# Designing a minibinder against alpha-ribazole phosphatase

The target was a bacterial alpha-ribazole phosphatase, an enzyme of vitamin B12 biosynthesis.

Target sequence: MEIYVIRHTQVDVKSGTCYGQSEVALKSSFKEEAQRIKSELNVDFDIVFVSPFSRCTLLAEELGYSKYNKDKRLCELNFGQWELKEWANINVSEIDKWSKDIVNLRLPDGENLNDLYNRVSDFMNELIKKDYEKVLIITHAGVIRCLWAYLLEFPLKNLFRIPVDFGEIFSFSISKNKEMINIIRKS

Starting minibinder, 69 residues: HREAVEALTKFRDGKISFAQLVRRLNKVVERDPSDEGIRSMLDALQEIKFKNPEGLQGAVDLARFMFLN

Modelled complex:
Amino acid sequence: MEIYVIRHTQVDVKSGTCYGQSEVALKSSFKEEAQRIKSELNVDFDIVFVSPFSRCTLLAEELGYSKYNKDKRLCELNFGQWELKEWANINVSEIDKWSKDIVNLRLPDGENLNDLYNRVSDFMNELIKKDYEKVLIITHAGVIRCLWAYLLEFPLKNLFRIPVDFGEIFSFSISKNKEMINIIRKS
Amino acid sequence: HREAVEALTKFRDGKISFAQLVRRLNKVVERDPSDEGIRSMLDALQEIKFKNPEGLQGAVDLARFMFLN
């Protein structure tokens, strides 16, 4: 199975604002970014999976997919009570507490990195058992980092070592039992 | 903001000191003095360094996450 993964395009949010499971506006450059992504995709997909947030569903539609499958397991990390807070508006003591165990500490009404990884890995374990040949996934940076951890089996404390740019296309091939994995890089 | 995230990454990897991180982040602030986000983040990292140094690495990782997006 060949899997292509896209991070949504740039958002119109002040830099240093925490957002995951909050609806945010797209930048005015959205159509230009989507056209660039479309020009880099020369693949007919058997199925398209999309995070239910509008920044992902709007990209699917702009790329020309009239039918796609929304899956909540493809949502970004839920930051809970930190959602839409700027850095300056998060208490330093809360940042300190969270920073001691980012893998296991849950924010109030939110997720930790284990929660994120577990739902992403559950989605992948279900997907790779299907008979699709070419799959598109449109999702978020945290999910893509978890896909790297799923493929390379590295500790979740190292997730942020993986850079993920807006509109980035990541692809790999994977067998039904994960015995065969090849990461495909663009040249 | 990529330059700020790069400096934070180099600090986490032990390639630069905390003092070198502060100098690099100050250069980012100087290029765009209206960027209150980077200034606020730098001030918070300095506070954590002196009050609660055991939390500094996680705070750096959070800053990298929030300013990379």
């Amino acid at each position: 199975m060949e899997i292509y993964v896209i991070r949504h395009t740039q958002v119109d949010v002040k830099s240093g604002t925490c957002y995951g499971q909050s609806e945010v506006a797209l930048k005015s450059s959205f159509k230009e970014e989507a056209q660039r992504i479309k020009s880099e995709l020369n693949v007919d997909f058997d199925i398209v999976f999309v995070s239910p947030f509008s920044r992902c569903t709007l990209l699917a539609e702009e790329l020309g997919y009239s039918k796609y499958n929304k899956d909540k397991r493809l949502c970004e990390l839920n930051f809970g009570q930190w959602e839409l807070k700027e850095w300056a508006n998060i208490n330093v003591s809360e940042i300190d507490k969270w920073s001691k165990d980012i893998v296991n500490l849950r924010l109030p009404d939110g997720e930790n990195l284990n929660d994120l990884y577990n739902r992403v890995s559950d989605f992948m374990n279900e997907l790779i058992k299907k008979d699709y040949e070419k799959v598109l996934i449109i999702t978020h940076a945290g999910v893509i980092r978890c896909l790297w951890a799923y493929l390379l089996e590295f500790p979740l404390k190292n997730l942020f070592r993986i850079p993920v740019d807006f509109g980035e296309i990541f692809s790999f091939s994977i067998s039904k039992n994960k015995e065969m994995i090849n990461i495909i890089r663009k040249s | 903001h990529r330059e700020a995230v790069e400096a934070l990454t180099k600090f986490r990897d032990g390639k630069i000191s905390f003092a070198q991180l502060v100098r690099r982040l100050n250069k980012v602030v100087e290029r765009d003095p209206s960027d209150e986000g980077i200034r606020s983040m730098l001030d918070a990292l300095q506070e954590i360094k002196f009050k609660n140094p055991e939390g500094l690495q996680g705070a750096v990782d959070l800053a990298r996450f929030m300013f990379l997006n």

The site on the target combined a loop running from Val11 to Gly20, an aromatic patch including Phe79, Trp82 and Trp87, and a helical face from Val92 to Lys100, with Arg7, Phe160, Arg161 and Phe166 also bordering the binder. The binder faced it mainly with its third and fourth helices and its C-terminal tail.

Every structure and binding change described here came from a computer model's assessment of predicted interfaces, and none was measured. Each round mutated the current lead, the best design up to that point, and was compared with it.

## Round 1: F67E

F67E was predicted to weaken binding. Phe67, in the binder's fourth helix, had rested against the target's Ser15, Gly16 and Trp87. With glutamate there, the model could not place the binder reliably. Exchanging an aromatic ring for a carboxylate probably removed useful packing and put a charge where it would be costly to shed water.

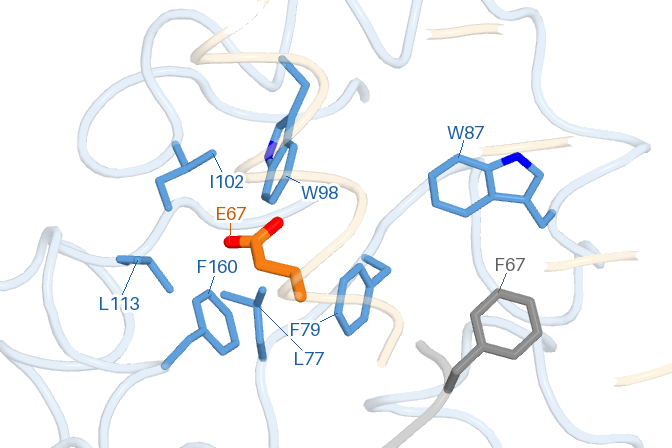
F67E, with the variant overlaid on the earlier pose near target Phe79, Trp87 and Trp98, showing the old side chain in gray, the new one in orange and target residues in blue. These views use one predicted model apiece and draw its polar contacts as dashes; the discussion ignores those that don't recur across predictions.

## Round 2: S40E

With S40E, the modelled interaction got weaker. The binder's Ser40, in the third helix, had sat against target Ala88, and the variant had no dependable pose. A longer, charged side chain may not have fitted where serine did.

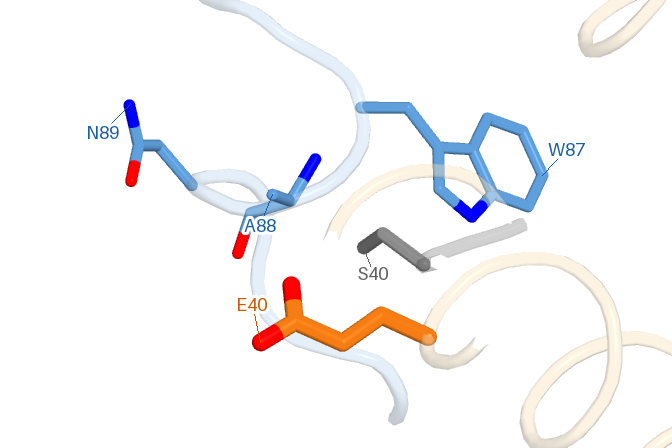
S40E beside target Trp87, Ala88 and Asn89.

## Round 3: L62K

Predicted binding was weaker after L62K. Leu62, in the binder's fourth helix, had nestled among target Trp82, Trp87, Ile95 and Trp98. The lysine variant's placement was uncertain, but such a hydrophobic pocket would offer little to compensate for burying a charged amine.

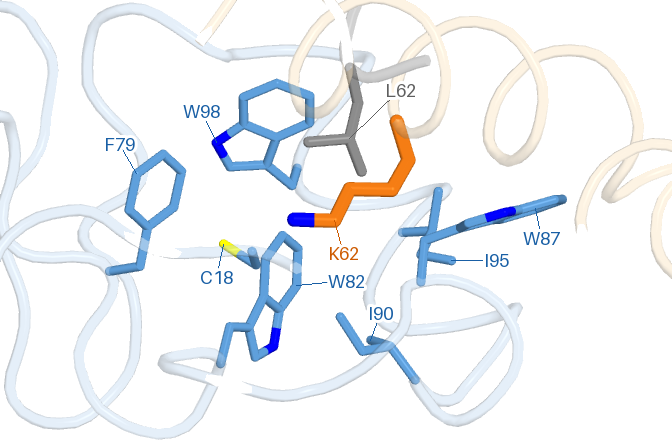
L62K among target Trp82, Trp87, Ile95 and Trp98.

## Round 4: R2K/G58P

R2K/G58P lowered predicted affinity. The binder's Arg2, in the first helix, had made no lasting target contact, while Gly58 had only grazed target Trp98 and Ser99. No reliable pose emerged. Proline lacks a backbone NH and could have distorted the fourth helix, although neither mutation was tested alone.

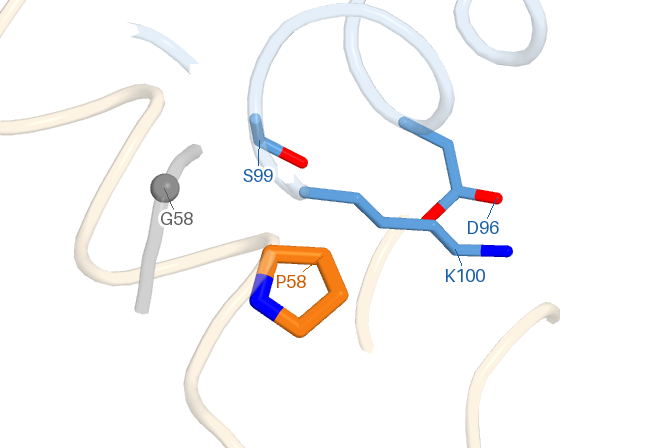
G58P, with the variant overlaid on the earlier pose near target Asp96, Ser99 and Lys100.

## Round 5: S40W/F67Y

The pair S40W/F67Y was predicted to weaken binding. The binder's contacts from Ser40 to target Ala88, and from Phe67 to target Ser15, Gly16 and Trp87, gave way to an uncertain arrangement. Tryptophan added considerable bulk and tyrosine added a hydroxyl that might have needed a partner; either could have been responsible. The starting design remained the current lead.

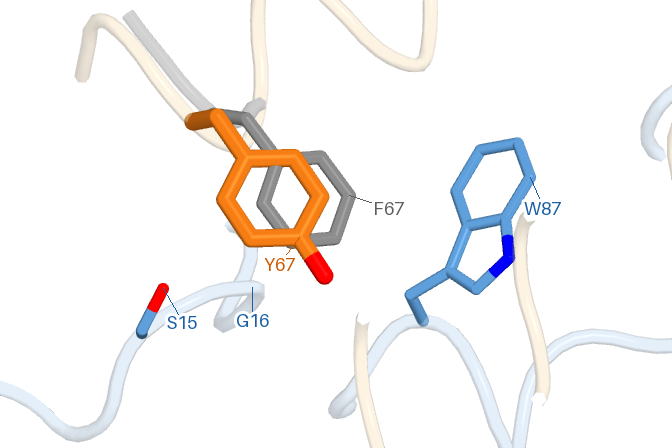
F67Y beside target Ser15, Gly16 and Trp87.

## Round 6: L68Q

L68Q was predicted to strengthen binding. In the binder's tail, Leu68 had made only glancing contact with target Arg145 and Phe166, whereas Gln68 settled against Phe166. Glutamine can pack against a ring while offering a polar tip, which may have suited this partly charged region.

The binder's Met66 also gained a backbone-to-backbone hydrogen bond with target Thr17, though its Phe65 lost contact with target Phe160 and its Asn69 with target Tyr19. The variant became the current lead.

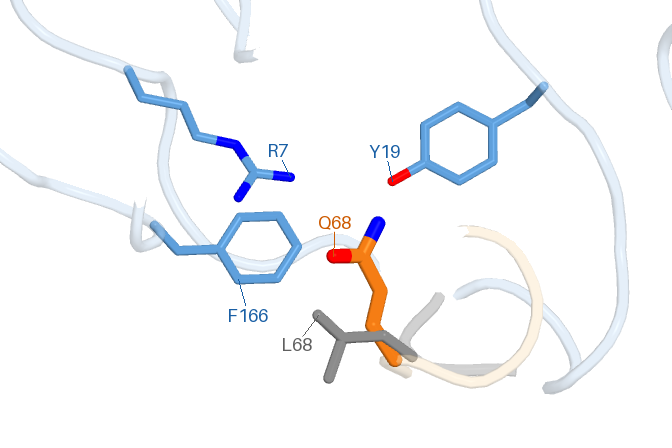
L68Q near target Arg7, Tyr19 and Phe166, with the old binder overlaid on the new pose.

## Round 7: R31A/G55S

The modelled interaction got stronger with R31A/G55S. Position 31, in the binder's second helix, stayed clear of the target before and after. In the fourth helix, Gly55 had hydrogen-bonded through its backbone to target Ser99. Ser55 instead hydrogen-bonded to both the backbone and side chain of target Asp96, and lay against Asp96 and Ser99.

Nearby, the binder's Glu54 gained a salt bridge to target Lys100, its Ala59 a backbone hydrogen bond to target Ser99, and its Ile48 contact with target Val92, while its Asn52 left Lys100. A small hydroxyl is a plausible match for aspartate, but the gain belonged to the pair, and both mutations were kept.

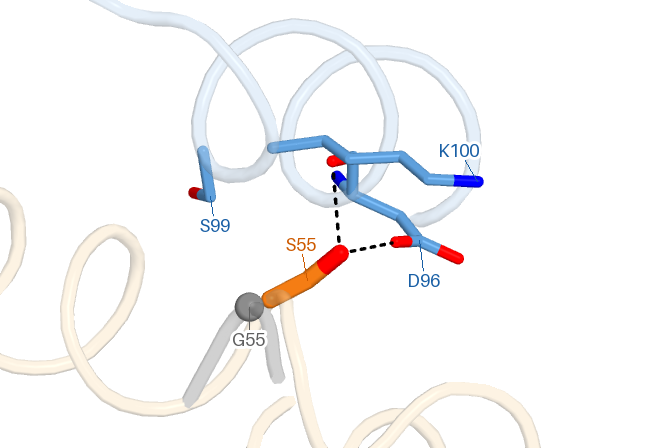
G55S beside target Asp96, Ser99 and Lys100.

## Round 8: R12D/Q68L

Predicted affinity was much lower with R12D/Q68L. Arg12, in the binder's first helix, had lain against target Arg161; Asp12 made no sustained contact despite its complementary charge. In the current lead, Gln68 had come to hydrogen-bond with target Arg7 while packing against Phe166. Leucine could not make that bond and only skimmed target Arg7, Arg145 and Val164.

The binder's Phe65 regained target Phe160, but its His1, Ala44 and Ile48 each lost packing. The result agreed with round 6 in favoring glutamine, although R12D may have contributed.

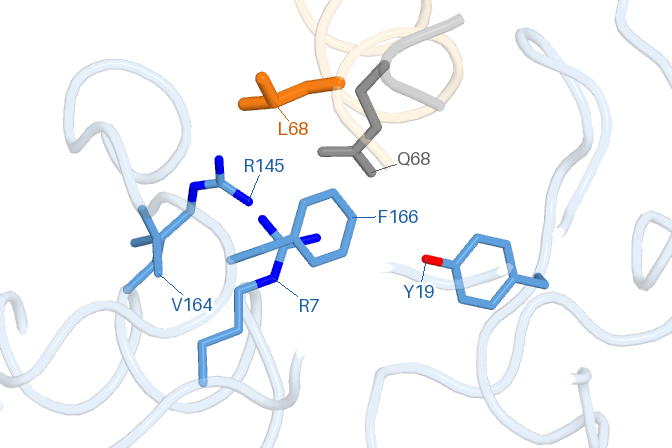
Q68L near target Arg7, Arg145, Val164 and Phe166.

## Round 9: L62Y

L62Y made the modelled interaction far weaker. The binder's Leu62 had occupied the pocket formed by target Trp82, Trp87, Ile95 and Trp98, and with tyrosine the model found no trustworthy pose. Together with L62K, this suggested a pocket suited to a compact, nonpolar side chain, with little tolerance for extra length or a polar tip.

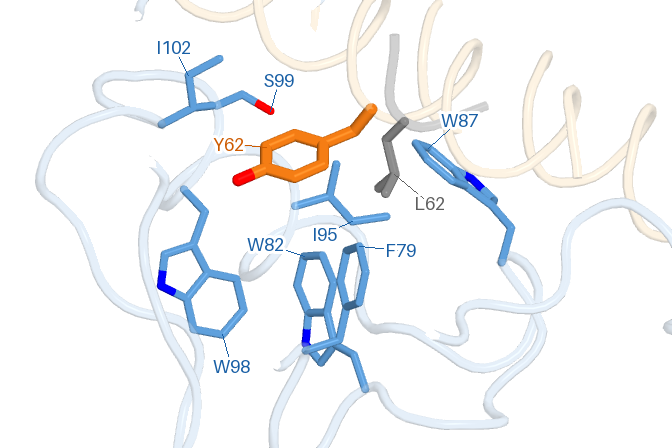
L62Y among target Phe79, Trp82, Trp87, Ile95 and Trp98.

## Round 10: S40Y

Predicted binding was much weaker with S40Y. The close fit of the binder's Ser40 against target Ala88 was replaced by an unresolved pose. Glutamate, tryptophan (in a pair) and tyrosine differ chemically but are all larger than serine, so limited room was the simplest inference.

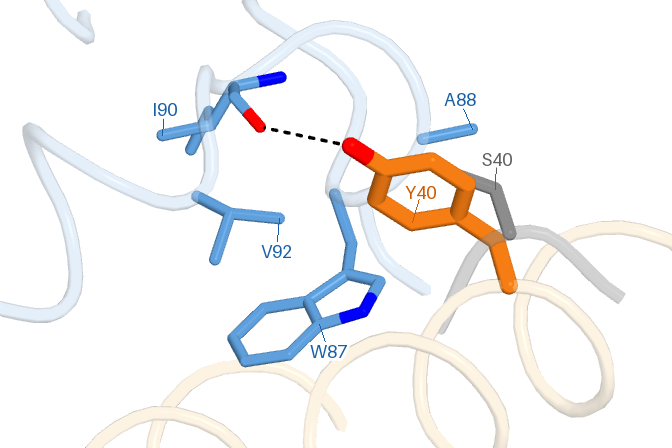
S40Y near target Trp87, Ala88, Ile90 and Val92.

## Round 11: A44S

A44S raised predicted affinity. Ala44, in the binder's third helix, had packed against target Trp87 and Val92. Ser44 preserved that packing and added a hydrogen bond to Trp87, probably benefiting from a polar partner at little cost in size. Although the backbone bond between binder Met66 and target Thr17 disappeared, the variant became the current lead.

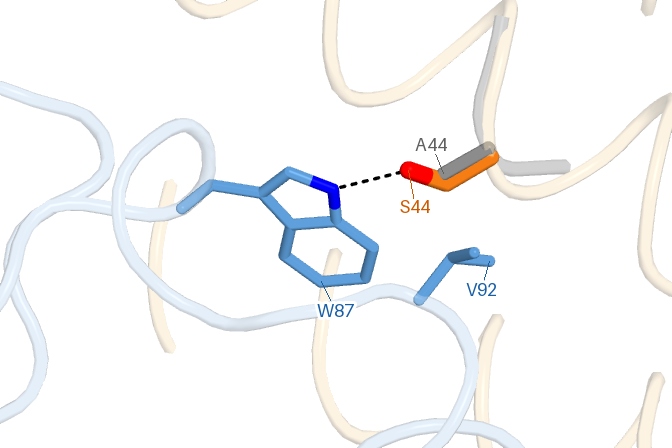
A44S beside target Trp87 and Val92.

## Round 12: G37N/F65Y

Together, G37N/F65Y were predicted to strengthen binding. Gly37, in the binder's third helix, had lacked a regular target partner. Asn37 hydrogen-bonded to the backbones of target Ser15 and Ala88, and both bonded to and packed against target Glu86. In the fourth helix, Tyr65 retained the packing of Phe65 against target Tyr19 and Phe79, and added a hydrogen bond to the Tyr19 backbone.

Both side chains supplied polar groups that the target's loops could satisfy. Their separate contributions were unknown, and both were carried forward.

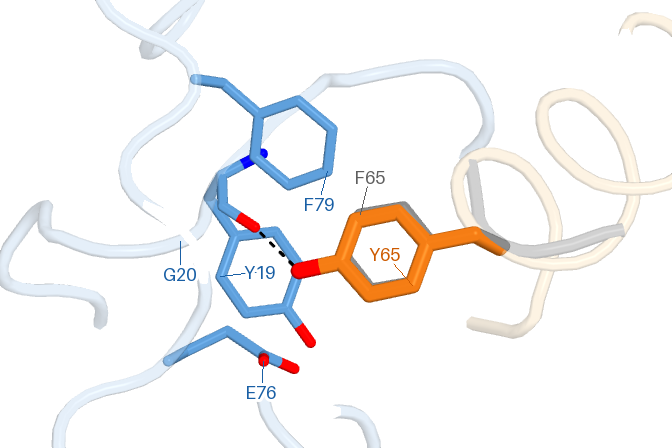
F65Y near target Tyr19, Gly20, Glu76 and Phe79.

## Round 13: R12D/N37G

The modelled interaction got weaker with R12D/N37G. The binder's Arg12 had only brushed target Arg161, and Asp12 did not engage it. Gly37 gave up the bonds that asparagine had made to target Ser15, Glu86 and Ala88, and the binder's Ser44 lost contact with target Val92. Losing that network was a plausible cause, though R12D again clouded the comparison.

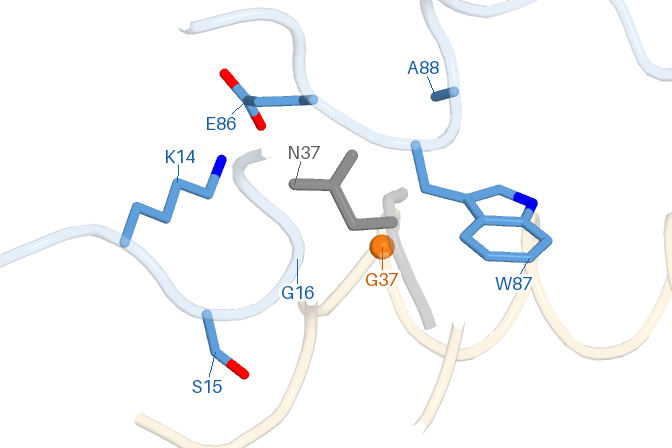
N37G near target Ser15, Glu86, Trp87 and Ala88.

## Round 14: E47I

E47I was predicted to weaken binding greatly. Glu47, in the binder's third helix, had leaned on target Val92. Isoleucine might seem a natural neighbor for valine, yet it held no target contact. The binder shifted, and its Arg64 lost a hydrogen bond to the backbone of target Phe160. The contacts did not explain why it moved.

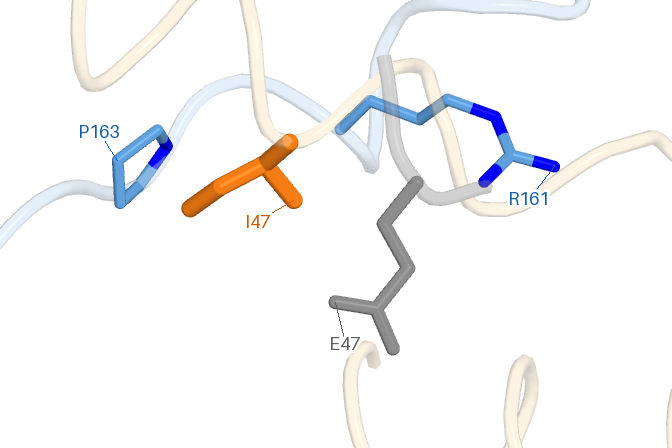
E47I with target Arg161 and Pro163, the old binder overlaid on the new pose.

## Round 15: R12D/N69M

With R12D/N69M, predicted affinity was far lower. Asp12 again lost the faint contact between binder Arg12 and target Arg161. The binder's terminal Asn69 had loosely bordered target Val11, Val13, Ser15, Tyr19 and Phe166, whereas Met69 packed against Tyr19.

The binder's Arg64 and Tyr65 gained packing with target Phe160, and Tyr65 also with target Leu77, but Tyr65 lost its hydrogen bond to the Tyr19 backbone. The added packing may not have repaid that loss, though the two mutations could not be separated.

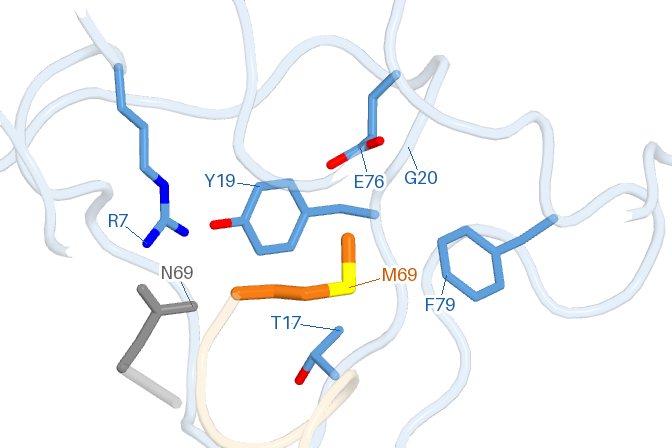
N69M near target Arg7, Thr17 and Tyr19, with the old binder overlaid on the new pose.

## The final design

The best design came from round 12 and carried R31A/G37N/A44S/G55S/F65Y/L68Q. Its predicted binding was far stronger than that of the starting design, and its interface was modelled with confidence.

Final sequence: HREAVEALTKFRDGKISFAQLVRRLNKVVEADPSDENIRSMLDSLQEIKFKNPESLQGAVDLARYMFQN

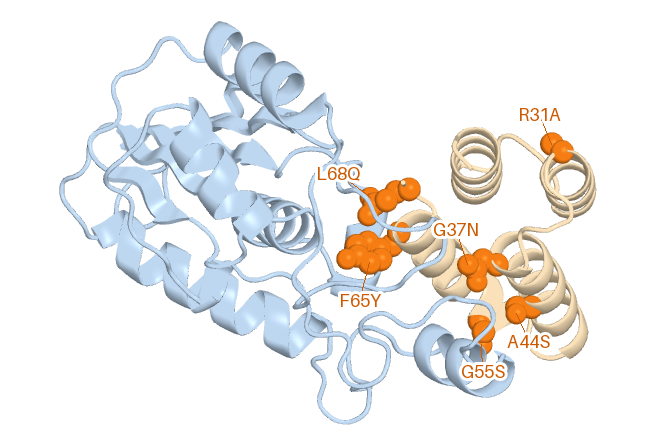
The final complex, with the target in pale blue, the binder in pale orange and side chains that differ from the start as orange spheres.

## What this target wants from a binder

The predictions favored a hydrophobic core surrounded by well-placed, neutral hydrogen-bonding groups. Binder Leu62 filled the pocket of target Trp82, Trp87, Ile95 and Trp98, and binder Phe67 covered target Ser15, Gly16 and Trp87. The binder's Met41, Ala63 and Met66 also packed against Trp87, but were never varied.

Around that core, the model preferred serine at binder position 44, facing target Trp87, and glutamine at 68, facing target Arg7 and Phe166. Binder Asn37, Ser55 and Tyr65 bonded to the target around Glu86, Asp96 and Tyr19 respectively, although each arrived as part of a pair.

The predictions argued against enlarging binder position 40, putting charge at 62 or 67, placing tyrosine at 62, or replacing Glu47 with isoleucine. R12D, G58P, F67Y and N69M appeared only in combinations with weaker predicted binding, so they warranted caution without individual blame.